The starting design is a 91-residue minibinder that lays two helices against chorismate lyase from Methanobrevibacter.

Target sequence: MIYEGNQLINETREKIAELENEHNITLSTTQKILLSLKGPVTPILDVLYGTVNLFVLDQHLMEADETIVDLLDVEIGDEIDSREVIVHKNGRPLIYARSYIPTARCSDAVLKDLSEKHLTTGSIMAKNNIETMRKINEIFIEKPNPILQELFHTSEVMIARRYVMVHGKKPVIWTEEKYPISYFRD

Starting binder sequence: EDDDDDEDDEELIIIELLALLRIAQIMRRIGRKSEKLEKVQEELKDGDDDDGDEKEEEIKEIAEELRELDEDLKEFIALLAKLRKIRRRRQ

Predicted starting complex, target first:
């Protein structure tokens, strides 16, 4: 148990070190915490900045394509809730996230909370007493698309991670989180 | 046929980008007004100025502006969602 926990920490540490070496950068303490975090992000942001809120930019049902099948171990055509959000402090964007949520793996209570559009996926799981573990698949840097450039009012590169939330050995939510590289640099 | 579809798609993309630009502008205005509100509230608490009535009225004005901006933001986010839904159906 303890050795397995240390192995998971080491894998994330290695991903961060590879990113730093590849791009010749040094990430801050706060950035490293956010990238390695296995629990919900909003309580951390609340401690650092006070109350944060959510804008749901888009949320719609779609059918799983080949990409989503690979991400979530679902079948072609399975119903997916696709959700795009900005976590913000008083209108200032902090984190952008895209999530894919197989609705067949959601209880009615989770589906109702998703429809209310004010809670992050992590908060919805916690509210409904659904224990999840985040498996961090990728940590990377990329240029923002035009939407993100306008929302964050910047063209600088973004730090990103991709992970799945796992419950009962099944992936229940895939998420990609992004923020500008200048953010969280204390 | 095909020309009309291409022009409609371009118009939808432009309108979607304009809605997004407006959303970003409103978010920045909310940020600036929220910062100003916090500053005026701190000045009122400190009691450094003898103009407390003027500051209380300023707080009410800023709060009303923030409510109006929030309503505008919700309208444009809803518009963005409708435009993106239309584009998805054409793909």
């Amino acid at each position: 148990m303890i050795y397995e926990g240390n192995q998971l920490i080491n894998e994330t540490r290695e991903k961060i070190a590879e990113l730093e070496n590849e791009h010749n950068i040094t990430l801050s303490t706060t950035q490293k915490i956010l990238l390695s975090l296995k629990g919900p992000v909003t309580p951390i942001l609340d401690v650092l900045y006070g109350t944060v809120n959510l804008f749901v930019l888009d949320q719609h049902l779609m059918e799983a394509d080949e990409t989503i099948v690979d991400l979530l171990d679902v079948e072609i055509g399975d119903e997916i809730d696709s959700r795009e959000v900005i976590v913000h402090k008083n209108g200032r964007p902090l984190i952008y996230a895209r999530s894919y949520i197989p609705t067949a793996r959601c209880s009615d209570a989770v589906l109702k909370d998703l429809s209310e559009k004010h809670l992050t996926t992590g908060s919805i799981m916690a509210k409904n007493n659904i224990e999840t573990m985040r498996k961090i698949n990728e940590i990377f840097i990329e240029k923002p698309n035009p939407i993100l450039q306008e929302l964050f009012h910047t063209s600088e590169v973004m730090i990103a991670r991709r992970y799945v939330m796992v419950h009962g050995k099944k992936p229940v939510i895939w998420t990609e989180e992004k923020y500008p590289i200048s953010y969280f640099r204390d | 046929e095909d020309d009309d579809d291409d022009e409609d798609d371009e118009e939808l993309i432009i309108i979607e980008l304009l809605a997004l630009l407006r959303i970003a502008q409103i978010m920045r205005r909310i940020g600036r007004k929220s910062e100003k509100l916090e500053k005026v509230q701190e000045e009122l608490k400190d009691g450094d100025d003898d103009d407390g009535d003027e500051k209380e009225e300023e707080i009410k004005e800023i709060a009303e502006e923030l409510r109006e901006l929030d309503e505008d933001l919700k309208e444009f986010i809803a518009l963005l969602a409708k435009l993106r839904k239309i584009r998805r159906r054409r793909q």

On the binder's first helix, Leu20 and Ala24 rest against a target helix at Ile147, Glu150 and Leu151. Binder Met27 meets target Phe55, Gly91 and Pro93, binder Arg28 lies against target His153, and binder Gly31, Ser34 and Glu38 gather around Asn90 in a target loop. On the second helix, Leu73 and Ile77 cover target Phe55, while Arg84 and Arg88 form salt bridges with target Glu84 and Asp58, respectively.

All structures and effects on binding here are a prediction model's presumably reasonable guesses, not measurements.

## Trial 1: Arg28Met

What happens when Arg28Met removes a positive charge from the first helix?

Result: The design is predicted to bind far more weakly. Arginine lay against target His153, but the mutant cannot be placed reliably on the target, so there are no new contacts to explain the loss.

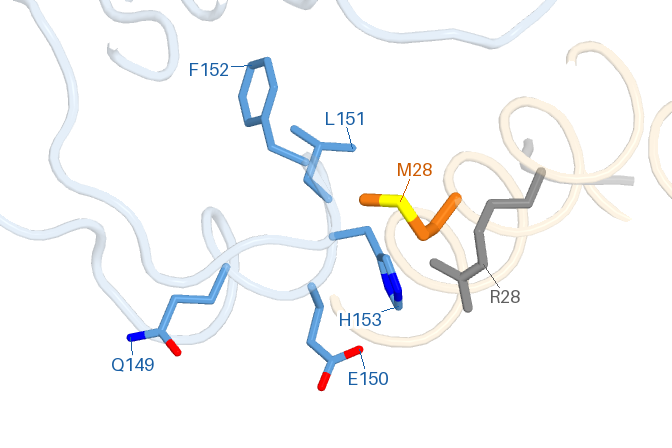
Arg28Met, with the old side chain in gray, the new one in orange, and target Gln149, Glu150, Leu151, Phe152 and His153 in blue. These views use one predicted model apiece and draw its polar contacts as dashes; only those that persist from model to model count as bonds in the text.

## Trial 2: Gly31His

How does the first helix respond to Gly31His, which adds a side chain where there was none?

Result: Predicted affinity rises sharply, and this becomes the running best. The backbone hydrogen bond to target Asn90 survives, and histidine adds contact with target Gly91 and Arg92. Its ring probably covers loop surface that glycine left bare, and replacing a flexible glycine may also steady the helix.

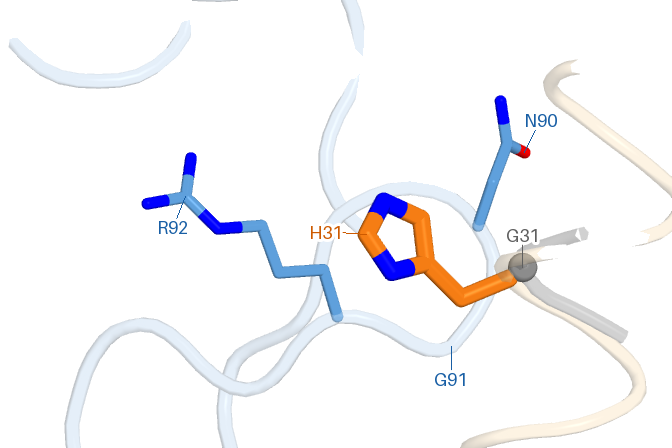
Gly31His beside target Asn90, Gly91 and Arg92.

## Trial 3: Ser34Gly

One turn along, what does Ser34Gly do?

Result: Predicted binding is reduced. Serine sat against target Asn90, whereas glycine makes no lasting contact with the target. A small polar side chain seems to suit the asparagine, and glycine may also loosen the helix.

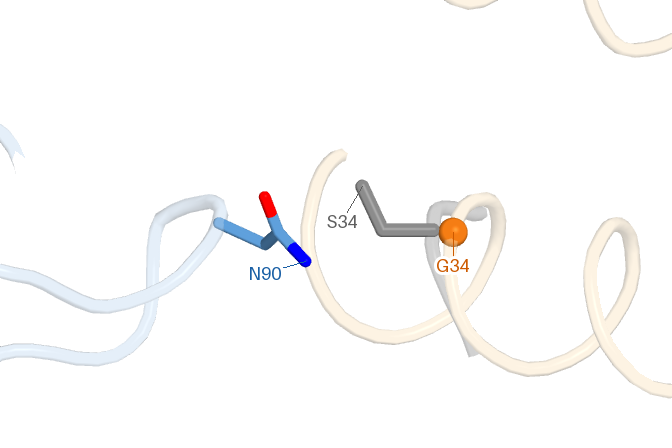
Ser34Gly next to target Asn90.

## Trial 4: Arg88Leu

What if Arg88Leu trades charge for hydrophobicity on the second helix?

Result: Predicted affinity falls. Leucine still touches target His60, but it loses arginine's hydrogen bond to that residue and the salt bridge to target Asp58. This polar stretch of strand appears to reward more than packing alone.

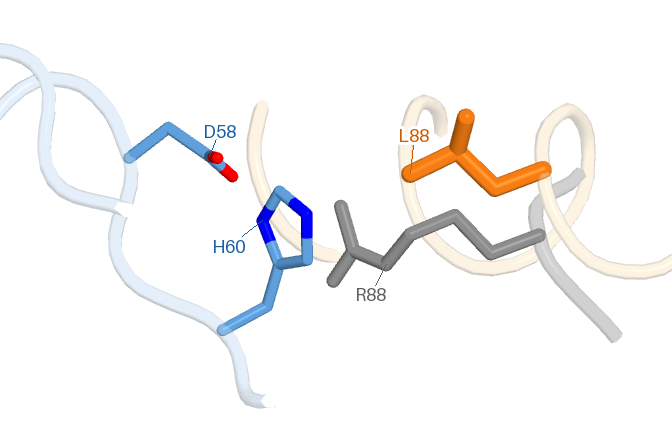
Arg88Leu with target Asp58 and His60.

## Trial 5: Ile30Ala

Does trimming a first-helix side chain with Ile30Ala make a difference?

Result: The mutant is predicted to bind more weakly. Isoleucine only grazed target Asn90 and Gly91, and alanine keeps just a faint touch on Asn90. Such light contacts explain little, though alanine may be too short to cover the loop.

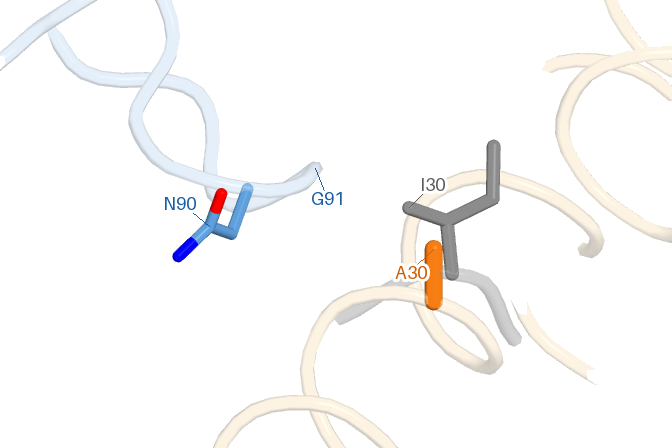
Ile30Ala near target Asn90 and Gly91.

## Trial 6: Ala81Leu

What comes of enlarging a second-helix side chain with Ala81Leu?

Result: Predicted binding is improved, and Leu81 joins His31 in the running best. Alanine had no stable contact, while leucine reaches target Asp58 and Lys117, plausibly lying against the carbon portions of these charged residues.

The neighbors adjust too. Binder Leu80 now meets target Leu57, and binder Ile30 settles against target Asn90. Binder Arg84 gives up its salt bridge with target Glu84 and hydrogen bonds to the backbone of target Leu57.

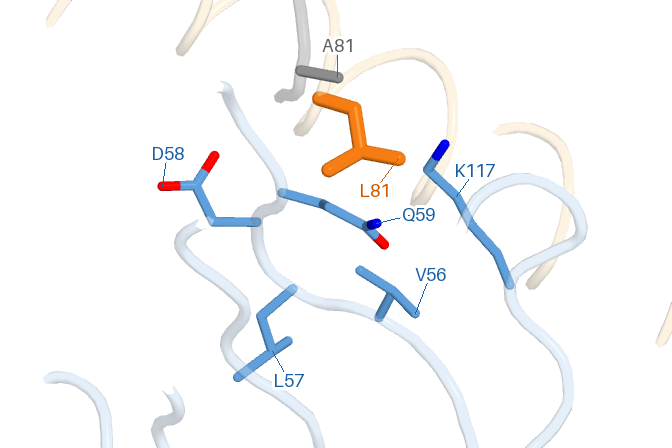
Ala81Leu among target Val56, Leu57, Asp58, Gln59 and Lys117.

## Trial 7: Leu81Val

How does a shorter hydrophobic residue, Leu81Val, compare at the same spot?

Result: Predicted affinity drops. Valine merely brushes target Val56 and Leu57, losing leucine's hold on Asp58 and Lys117. Binder Leu80 and His31 also part from target Leu57 and Gly91, respectively, although binder Arg84 regains its bridge to target Glu84. Reach seems to matter at position 81.

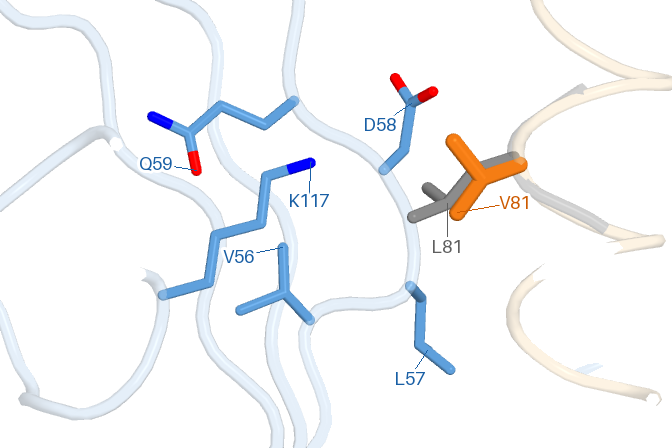
Leu81Val with target Val56, Leu57, Asp58, Gln59 and Lys117.

## Trial 8: Ala24Leu/Leu81Ser

What happens when Ala24Leu/Leu81Ser adds bulk to the first helix and takes it from the second?

Result: Predicted binding is greatly reduced. Leu24 touches target Glu150 and Leu151 just as alanine did, while Ser81 loses target Asp58 and Lys117. Binder Met27 slips off target Gly91 and Pro93, and binder Ile30 off target Asn90, though binder Arg84 gains a salt bridge to target Asp58. Losing Leu81 probably hurts and Leu24 may crowd the target helix, but their effects cannot be separated.

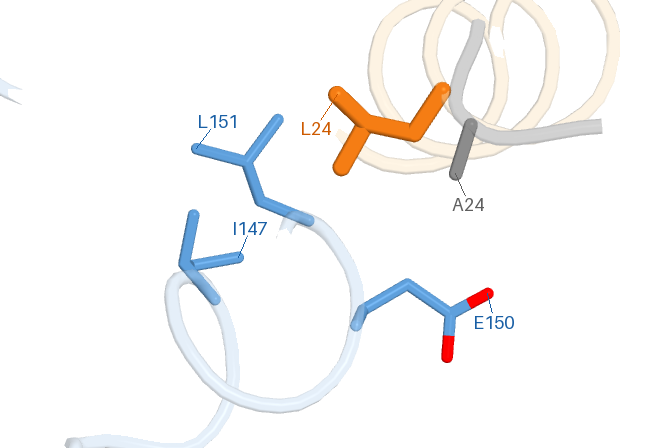
Ala24Leu facing target Ile147, Glu150 and Leu151.

## Trial 9: Arg88Leu with Leu81

How does Arg88Leu fare now that the binder carries Leu81?

Result: Once again, the design is predicted to bind more weakly. Leucine stays against target His60 but can neither hydrogen bond to it nor pair with target Asp58. Seeing the same loss in both backgrounds strengthens the case for these polar interactions.

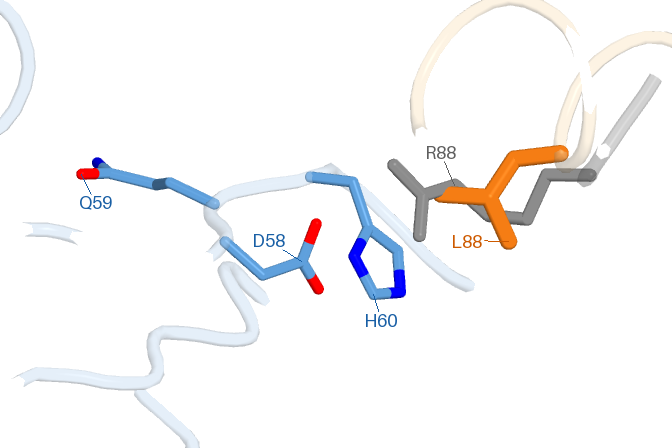
Arg88Leu beside target Asp58, Gln59 and His60.

## Trial 10: Met27Ile

What does Met27Ile, a change of shape at similar size, do to the first helix?

Result: Predicted affinity falls steeply. Isoleucine keeps target Phe55 and Gly91 but misses Pro93. Binder Ile30 also loses its seat on target Asn90 and Gly91, and binder Ile77 leaves target Phe55. Methionine's long, flexible chain probably fits between strand and loop in a way that isoleucine, branched near the backbone, cannot.

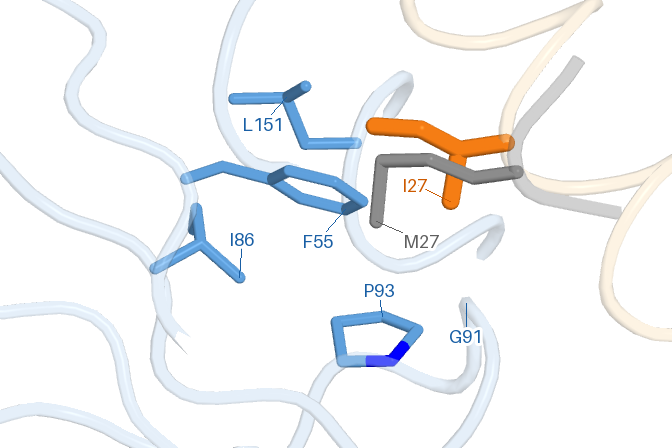
Met27Ile among target Phe55, Ile86, Gly91, Pro93 and Leu151.

## Trial 11: Ile30Tyr

How does the first helix take to an aromatic ring, introduced by Ile30Tyr?

Result: Predicted binding is essentially unchanged, so the running best keeps Ile30. Isoleucine lay against target Asn90 and Gly91, and tyrosine contacts only Asn90. There seems to be room for a ring, but no reward for it.

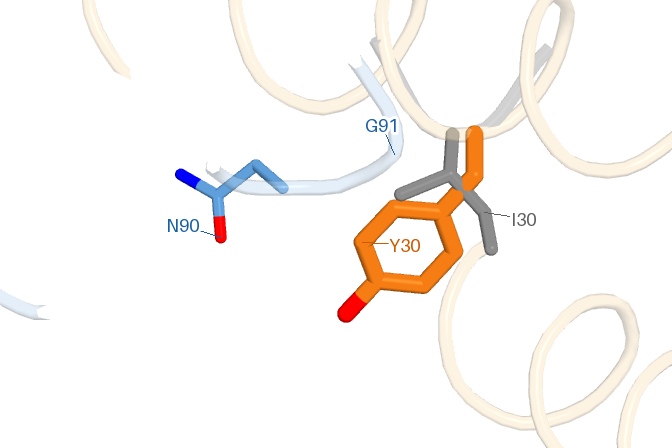
Ile30Tyr next to target Asn90 and Gly91.

## Trial 12: Leu80Asn/Arg88Val

What follows when Leu80Asn/Arg88Val makes one second-helix position polar and another hydrophobic?

Result: This design is predicted to bind much more weakly. Asn80 only skims target Leu57, where leucine made a hydrophobic contact, and Val88 holds neither target Asp58 nor His60. Binder Arg84 picks up a salt bridge to target Asp58 but loses its hydrogen bond to the Leu57 backbone. The earlier Arg88 mutations suggest that position contributes, while the share due to Asn80 is unknown.

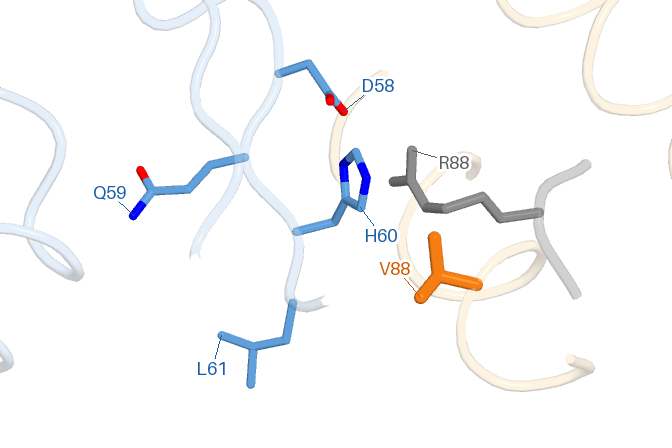
Arg88Val with target Asp58, Gln59, His60 and Leu61.

## Trial 13: Arg28Tyr/Ile30Val

Where does the first-helix pair Arg28Tyr/Ile30Val leave the design?

Result: Predicted affinity stays about level, and neither mutation is kept. Val30 preserves the contacts with target Asn90 and Gly91. Tyr28 stays against target His153, but lacks the salt bridge and backbone hydrogen bond that arginine makes with target Glu150 in the running best. Charge may therefore be dispensable here, although the two mutations could be offsetting each other.

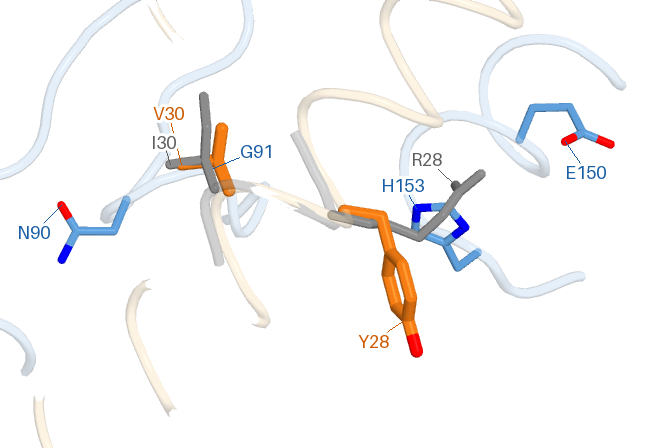
Arg28Tyr/Ile30Val with target Asn90, Gly91, Glu150 and His153.

## Trial 14: Ile30Met/Ile77Val

What if Ile30Met/Ile77Val replaces an isoleucine on each helix?

Result: The design is predicted to bind more tightly, and both mutations enter the running best. Each keeps its old partners: target Asn90 and Gly91 for Met30, and target Phe55 for Val77. Binder Leu81 gains contact with target Val56, while binder Arg28 loses its bonds to target Glu150 and binder His31 leaves target Gly91. The helices may be settling a little differently, but the contacts give no clear explanation, and neither mutation can be credited alone.

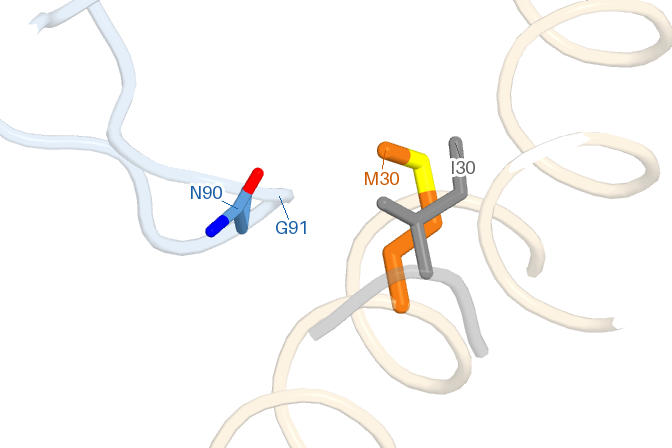
Ile30Met beside target Asn90 and Gly91.

## Trial 15: Leu44Val

Does Leu44Val, farther along the first helix, have an effect?

Result: Predicted binding is about the same, and Leu44 stays. Neither side chain makes a lasting contact with the target, as expected of a position outside the interface.

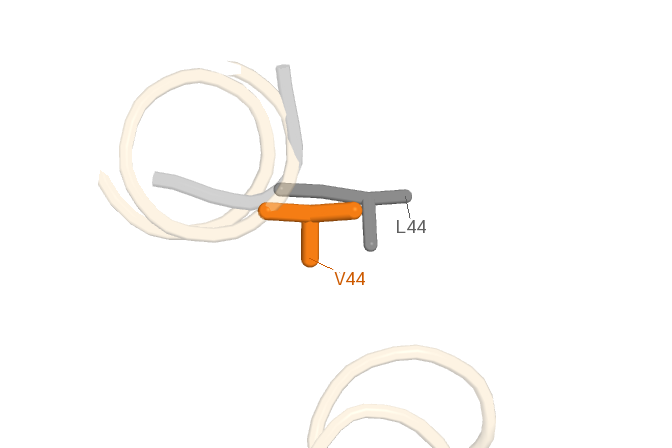
Leu44Val, with no target residue near enough to be drawn.

## Trial 16: Asp70Trp

What happens when Asp70Trp swaps a small acid for a large aromatic residue on the second helix?

Result: Predicted affinity hardly moves, and the mutation is not carried forward. Aspartate had no stable target contact, whereas tryptophan reaches target Asn53 and His88. Binder Arg28 also regains its salt bridge with target Glu150. Added contacts do not always improve a prediction, perhaps because covering polar residues costs them favorable interactions with water.

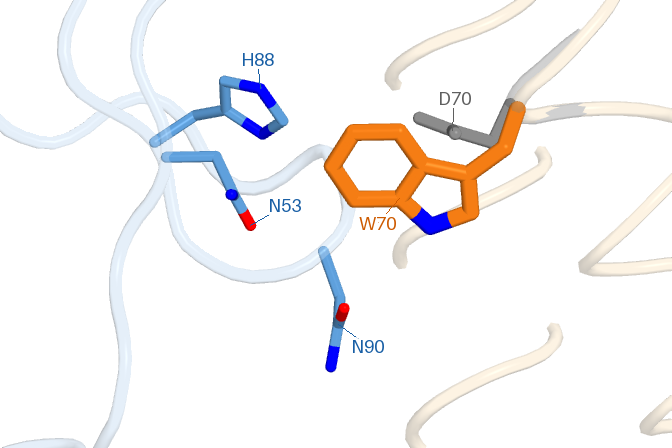
Asp70Trp near target Asn53, His88 and Asn90.

## What this target wants

The overall best is the design from trial 14, which carries Ile30Met/Gly31His/Ile77Val/Ala81Leu. It is predicted to bind far more tightly than the starting design, and its interface is modelled with confidence.

Final binder sequence: EDDDDDEDDEELIIIELLALLRIAQIMRRMHRKSEKLEKVQEELKDGDDDDGDEKEEEIKEIAEELRELDEDLKEFVALLLKLRKIRRRRQ

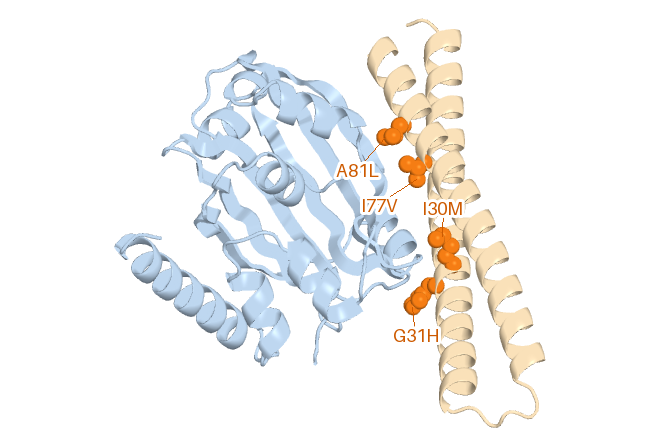
The whole final complex, with the target in pale blue, the binder in pale orange and the side chains that differ from the start as orange spheres.

The predictions favor a hydrophobic cluster around target Phe55, supplied by binder Ile23, Met27, Leu73 and Val77, with a long, flexible methionine at position 27 that also reaches target Pro93. Along the same target strand, they favor binder Leu80 against Leu57, a leucine at binder position 81 to span Val56, Asp58 and nearby Lys117, and an arginine at binder position 88 to bond with Asp58 and His60. Binder Arg84 adds a hydrogen bond to that strand's backbone.

At the target's Asn90 loop, the favored binder residues are histidine at 31, serine at 34 and something larger than alanine at 30, where several shapes are tolerated. Against target His153, binder position 28 suits arginine, and possibly tyrosine.

The predictions argue against glycine at binder positions 31 and 34, isoleucine at 27, methionine at 28, short side chains at 81 and aliphatic replacements for Arg88. Leu24 and Asn80 are suspect, though each appears only alongside another mutation. The mutations tried at binder positions 44 and 70 bring no predicted gain.